# Nanobody substitutions against a Chloroflexota AIG2-like protein

A tryptophan on a strand near the amino terminus marks this site on a gamma-glutamylcyclotransferase AIG2-like domain-containing protein from Chloroflexota.

Target sequence: MRRRRAPREWVQHPIFVYGTLRPGQPNYGPFIGYYTVAILPALISGMTLYSLGAYPVMVESKGDSQVRGEVIILHPAAYYRVRLRLDQLEGCAPGEETGLYRRVKRQVKLINSSSEALVWCYLGNPEALAKYPHTPIPEGDWGVYLQEREISAKHD

Starting nanobody: QVQLVESGGGVVQAGGSLRLSCAASGSGVNIFLMAWYRQAPGNVRRLVAAITVADGSKNYEDSVRGRFTISRDNAENTVSLQMNSLKPEDTAIYYCNVVYRLKGSPVIKFSWGQGTQVTVSS

Co-folded model of the target and the binder:
């Protein structure tokens, strides 16, 4: 029997990152950076962002609140391996669940093209978040939040 | 549905140049990214270069940086790869790739060309 070759067209649900996995953040290089084909700036609506100090948690909310991040287009050959490692990092791997995050599919808007994309993201569980001290990030942007805190600390 | 037509492959001496071209066609598509990959015998397909449609940002594999240039025609969905200072190690089948969605669908798709052979001889 002859084996059929790989199809000319594949579907990939890319990963939307909004926290420590964003380009320029500590977990980008170790988990994502070598496998990145492209980075597409994006916004996800109906979400509220919170700081837990060292990292953020995004949860679903009512209204039009937005969270800023990037859609990462990954090399196809690395896609499933990277997703597995991110599940482990975010406490979503089977048998290793922490309960803080779950991996879900959501639509985001791509800033530069005004197109929508269906992506994987790590969404916070509100009940789990309630167990930790957390601070709202009204801007919905982890990078801006960190920069503003650094500026504030210098003036104090 | 996106159709891709590659051209420009061939045989060239080490130190020489080639220019690959890939035309993407299809109605009702929004292309986000165009790229070139290559595959040497016995190896996996690897990224060579990519260019985003919206802002023209480029990404190159380290081994080709400074020697290869990816470019896109602003008016057409055509991506080119200018390959200078070619080495025997660049011998591979080169595949055009687009990342796109169909209008009305948020699902991201990859589409591949059939490949064009590049052979760099000493």
């Amino acid at each position: 029997m002859r084996r059929r070759r790989a199809p000319r067209e594949w579907v990939q649900h890319p990963i939307f990152v909004y926290g420590t996995l964003r380009p320029g953040q500590p977990n980008y290089g170790p988990f994502i950076g070598y496998y990145t084909v492209a980075i597409l700036p994006a916004l996800i609506s109906g979400m509220t962002l919170y700081s837990l100090g060292a990292y953020p948690v995004m949860v679903e909310s009512k209204g039009d609140s937005q969270v800023r991040g990037e859609v990462i287009i990954l090399h196809p050959a690395a896609y499933y391996r990277v997703r597995l490692r991110l599940d482990q990092l975010e406490g979503c791997a089977p048998g290793e669940e922490t309960g803080l995050y779950r991996r879900v599919k959501r639509q985001v808007k791509l800033i530069n093209s005004s197109s929508e994309a269906l992506v994987w993201c790590y969404l916070g569980n509100p009940e789990a978040l309630a167990k930790y001290p957390h601070t709202p990030i009204p801007e919905g942007d982890w990078g801006v939040y960190l920069q503003e805190r650094e500026i504030s600390a210098k003036h104090d | 549905q996106v159709q891709l037509v590659e051209s420009g492959g061939g045989v060239v001496q080490a130190g020489g140049s080639l220019r690959l071209s890939c035309a993407a066609s299809g109605s009702g598509v929004n292309i986000f990214l165009m790229a070139w990959y290559r595959q040497a015998p016995g190896n996996v397909r690897r990224l060579v270069a990519a260019i985003t449609v919206a802002d023209g940002s480029k990404n190159y594999e380290d081994s080709v940086r400074g020697r290869f240039t990816i470019s896109r025609d602003n008016a057409e969905n055509t991506v080119s790869l200018q390959m200078n200072s070619l080495k025997p190690e660049d011998t591979a089948i080169y595949y055009c790739n687009v990342v796109y969605r169909l209008k009305g669908s948020p699902v991201i798709k990859f589409s591949w060309g059939q490949g064009t052979q590049v052979t760099v001889s000493s």

All structures and binding outcomes here were computed, and none came from an assay. Numbering is sequential along each chain, with no antibody scheme applied. Each design made one substitution in the nanobody's parent sequence, the best obtained up to that point.

## Design 1

Aspartate went in place of CDR3 Pro106, which lay against target Gln107, Ala117 and Leu118 and shared a backbone hydrogen bond with Leu118. The predicted loss was large. Aspartate kept those contacts, but binder Ile108 lost its backbone bond to target Gln12. Proline's rigid ring may have held the loop in register.

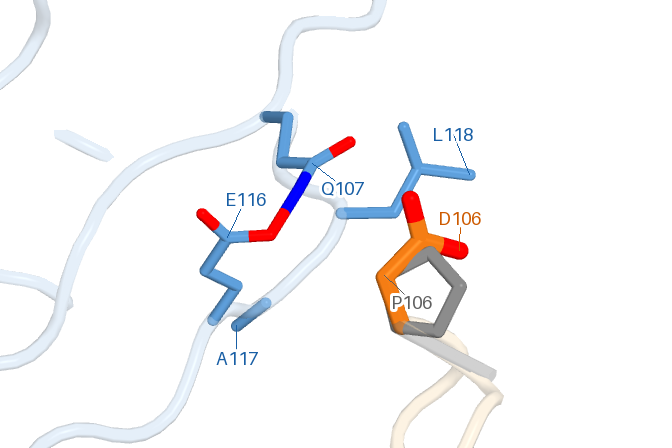
Aspartate in place of Pro106 near target Gln107, Glu116, Ala117 and Leu118, with the old side chain gray, the new orange and the target blue. Dashes in these pictures mark polar contacts in a single prediction; the text counts only contacts that most of the models share.

## Design 2

Serine was tried in place of CDR2 Asn59, which hydrogen-bonded to the backbone of target Thr36 and Val37. This was predicted to be strongly deleterious. No reliable binding arrangement emerged, perhaps because serine was too short to reach that backbone.

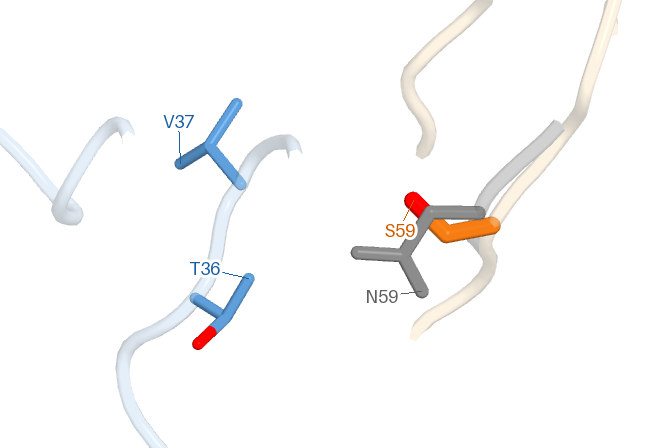
Serine in place of Asn59, with target Thr36 and Val37.

## Design 3

CDR3 Ser111, which only grazed target Arg8 and Glu9, became aspartate. The design was inferior by the score. Aspartate found no steady partner, and although binder Asn30 gained a hydrogen bond to target Ser115, CDR3 lost its contact with target Ile73 and bonds to Glu9 and Gln12. Repulsion from Glu9 may have shifted the loop.

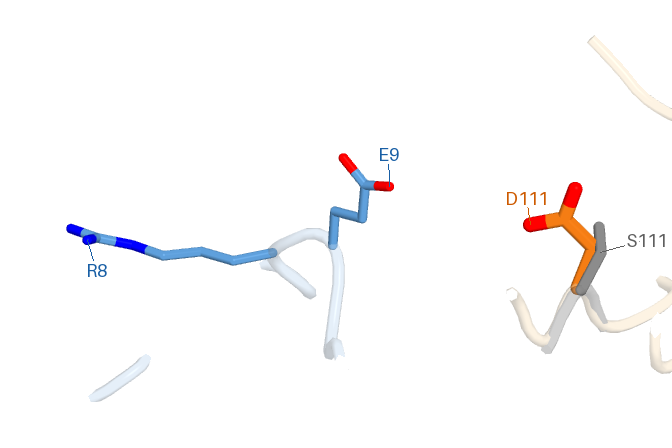
Aspartate in place of Ser111, with target Arg8 and Glu9.

## Design 4

Methionine stood in place of CDR2 Thr52, which lightly touched target Ala38 and Leu40. A large predicted loss followed. The complex could not be modelled with confidence, suggesting little room for a long side chain.

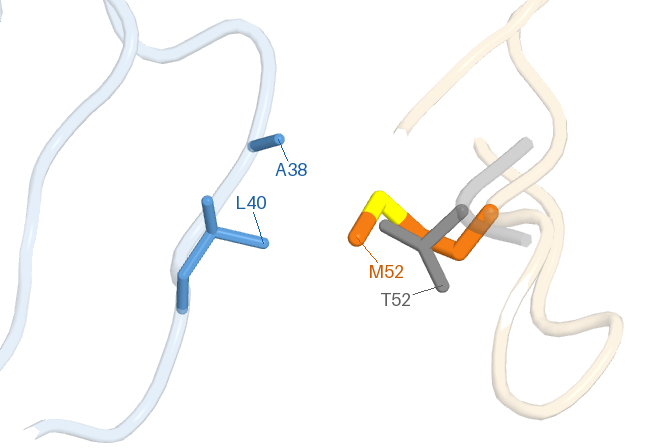
Methionine in place of Thr52, with target Ala38 and Leu40.

## Design 5

Glutamate was put in place of CDR1 Asn30, which just brushed target Ser115. The substitution was predicted to be beneficial and entered the parent sequence. Glutamate hydrogen-bonded to Ser115, probably helped by its longer reach.

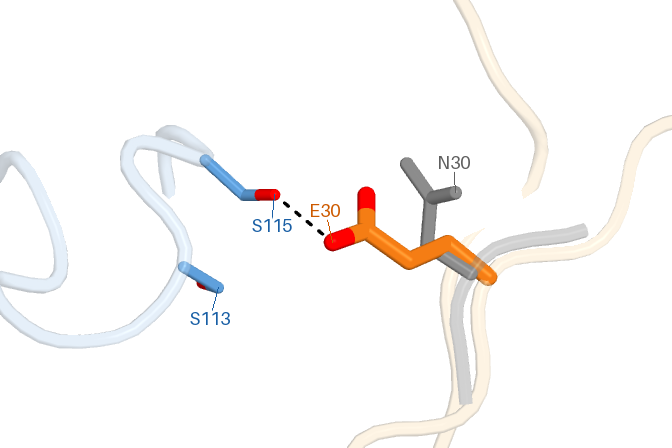
Glutamate in place of Asn30, with target Ser113 and Ser115.

## Design 6

CDR3 Ile108, whose side chain rested on target Pro14 and Ala117, became alanine. By the score, this was far inferior. No dependable pose was found; a methyl group probably could not cover that nonpolar patch.

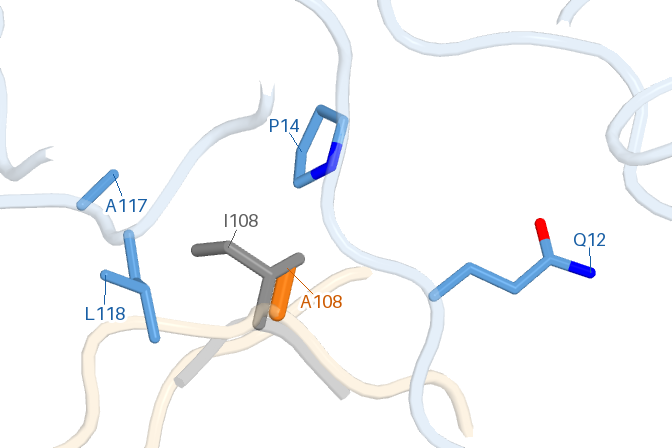
Alanine in place of Ile108, overlaid on the parent's pose, with target Gln12, Pro14, Ala117 and Leu118.

## Design 7

Aspartate went in place of CDR3 Ser105, which had no steady contact with the target. The result was a predicted gain, and Asp105 joined Glu30 in the parent sequence. Aspartate also lacked a steady partner, so contacts did not explain the gain. Loop shape or longer-range electrostatics may have contributed.

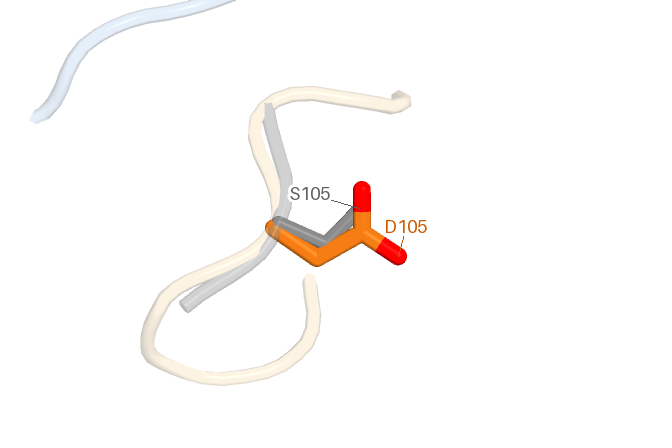
Aspartate in place of Ser105, with no target residue near enough to draw.

## Design 8

Proline was tried in place of Ile108, the binder's contact with target Pro14 and Ala117. It was predicted to be highly deleterious. As with alanine, the pose was uncertain. Both replacements removed the branched hydrophobic side chain, the likely common cause, and proline also lacks the backbone NH used in strand pairing.

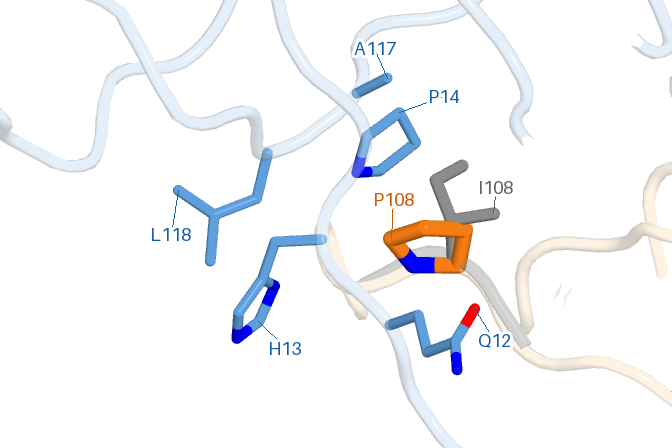
Proline in place of Ile108, overlaid on the parent's pose, with target Gln12, His13, Pro14, Ala117 and Leu118.

## Design 9

Tyrosine stood in place of Glu30, which hydrogen-bonded to target Ser115. The change was predicted to be neutral, and glutamate stayed. Tyrosine made no lasting contact, but binder Arg101 picked up a bond to Ser115, possibly compensating.

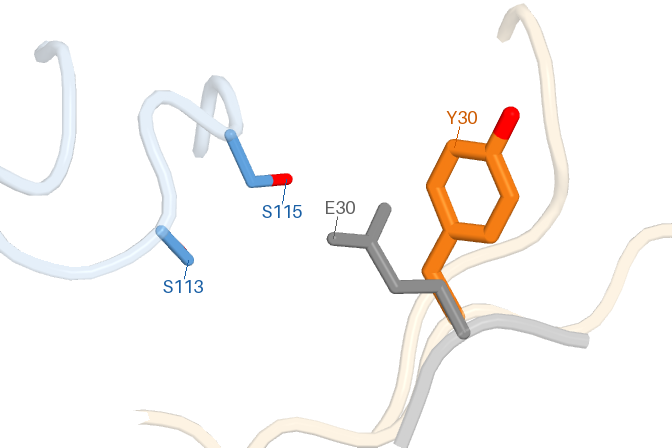
Tyrosine in place of Glu30, with target Ser113 and Ser115.

## Design 10

CDR2 Asp55, hydrogen-bonded to target Asn112, became asparagine. This brought a large predicted loss. Asparagine had no stable contact, and binder Ser111 lost a bond to the backbone of target Arg8, while binder Arg101 gained one to target Ser115. The two side chains are similar in size, so the negative charge may have mattered.

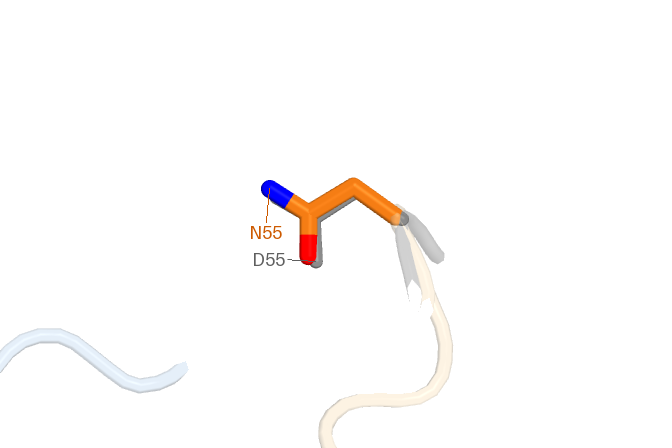
Asparagine in place of Asp55, with the parent overlaid on the new pose and no target residue near enough to draw.

## Design 11

Tryptophan went in place of Pro106, which sat against target Gln107, Ala117 and Leu118. The score rated it far inferior. The nanobody could not be placed reliably, plausibly because a bulky indole had replaced the compact ring that restrained the loop.

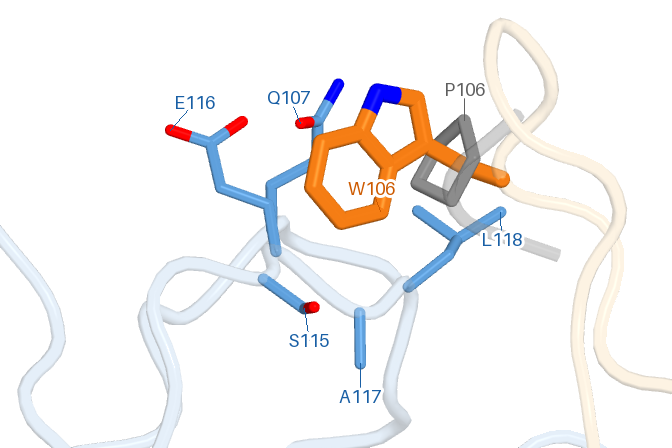
Tryptophan in place of Pro106, overlaid on the parent's pose, with target Gln107, Ser115, Glu116, Ala117 and Leu118.

## Design 12

Tyrosine was tried in place of the same proline, beside target Gln107, Ala117 and Leu118. The predicted loss was large. Tyrosine kept the backbone bond to Leu118 but packed against Glu116 instead of Leu118. Binder Ile108 regained its bond to target Gln12, and binder Phe110 touched target Pro76. Contacts thus explained little; with aspartate, tryptophan and tyrosine all faring poorly, proline's backbone constraint seemed the likeliest factor.

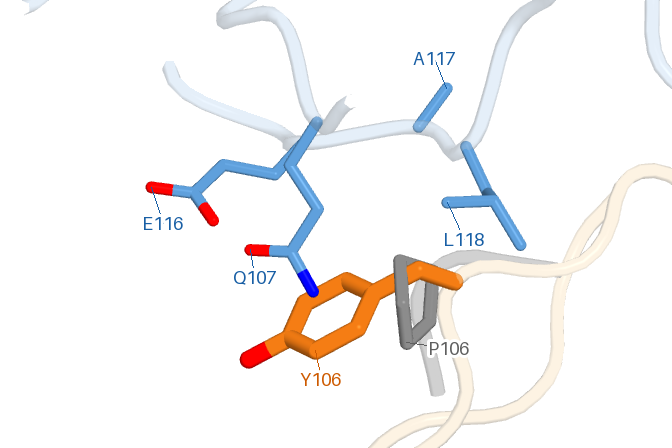
Tyrosine in place of Pro106, with target Gln107, Glu116, Ala117 and Leu118.

## Design 13

Valine was put in place of CDR1 Leu33, which contacted target Ala38 and Ile73. Superior by the score, this became the parent sequence. Valine touched only Ala38, but binder Phe32 reached target Leu40, and binder Leu47 and Ile108 gained backbone bonds to target His75 and Gln12, respectively. The smaller side chain may have let the surfaces settle together. Binder Trp112 left target Trp10, and binder Asp55 lost its bond to target Asn112, so that bond alone probably did not explain design 10.

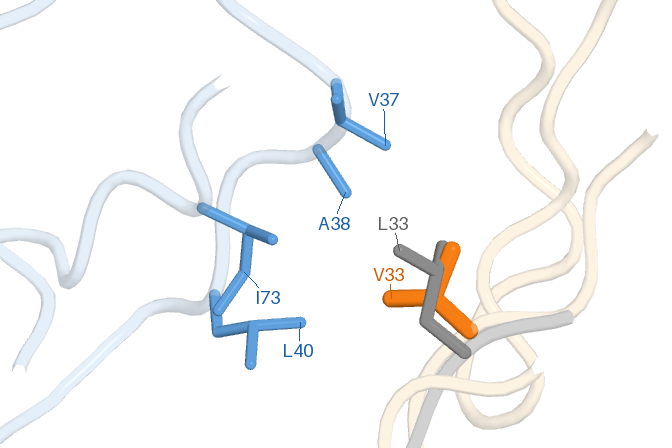
Valine in place of Leu33, with target Val37, Ala38, Leu40 and Ile73.

## Design 14

CDR2 Ala50, in faint contact with target Val37, became leucine. This was predicted to be strongly deleterious. Leucine packed against Val37, and binder Arg101 and Lys109 gained contacts with target Ser115 and Val11, respectively. However, CDR1 lost its hold on Ser115 and target Ala38, as though the added bulk had wedged it away.

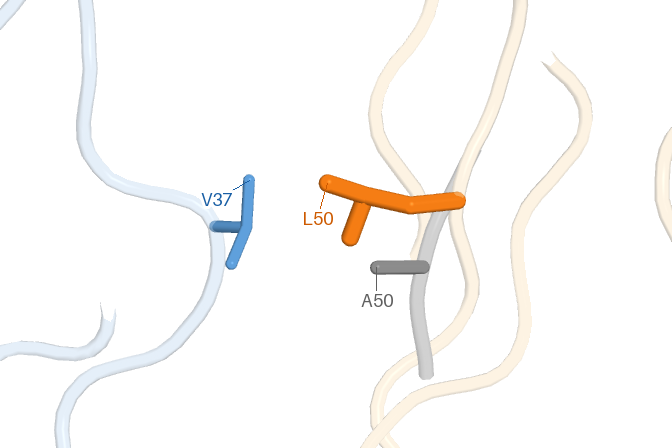
Leucine in place of Ala50, with target Val37.

## Design 15

Methionine went in place of Ala50, at the edge of target Val37. A large predicted loss resulted. No trustworthy pose was obtained, suggesting that even a flexible long side chain did not fit.

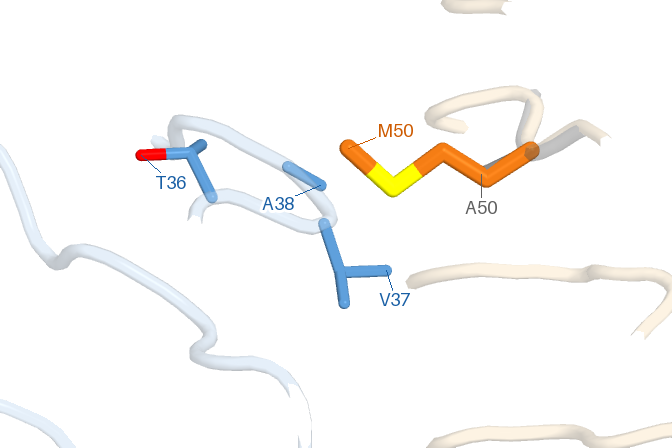
Methionine in place of Ala50, overlaid on the parent's pose, with target Thr36, Val37 and Ala38.

## The final sequence and what the target favors

Design 13 was the best overall, carrying Glu30, Val33 and Asp105. It was far superior to the start by the score, and its interface was predicted with confidence.

Final nanobody: QVQLVESGGGVVQAGGSLRLSCAASGSGVEIFVMAWYRQAPGNVRRLVAAITVADGSKNYEDSVRGRFTISRDNAENTVSLQMNSLKPEDTAIYYCNVVYRLKGDPVIKFSWGQGTQVTVSS

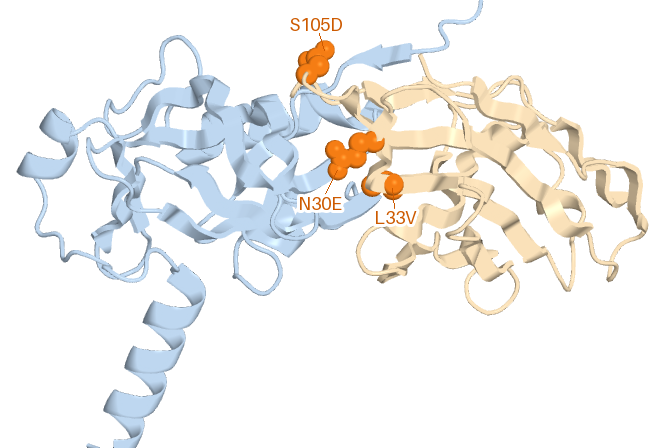
The final complex, with the target pale blue, the binder pale orange and the side chains changed from the start as orange spheres.

The predictions favored an extended CDR3, with binder Pro106, Ile108, Phe110 and framework Trp112 pairing backbone to backbone with target Leu118, Gln12, Trp10 and Arg8, respectively. Binder position 106 favored proline, and 108 a branched hydrophobe over target Pro14 and Ala117. The binder's aromatic Phe32, Tyr37, Phe110 and Trp112 supplied much of the packing but were never varied.

Elsewhere on the binder, the predictions preferred small side chains at 33, 50 and 52, facing target Val37, Ala38 and Leu40. They also favored asparagine at 59 for the target backbone, aspartate at 55 and 105, and glutamate or tyrosine at 30 near target Ser115. They argued against added bulk at 50 or 52, shortening Asn59 or Ile108, neutralizing Asp55, replacing Pro106, and placing an acid at 111 beside target Glu9.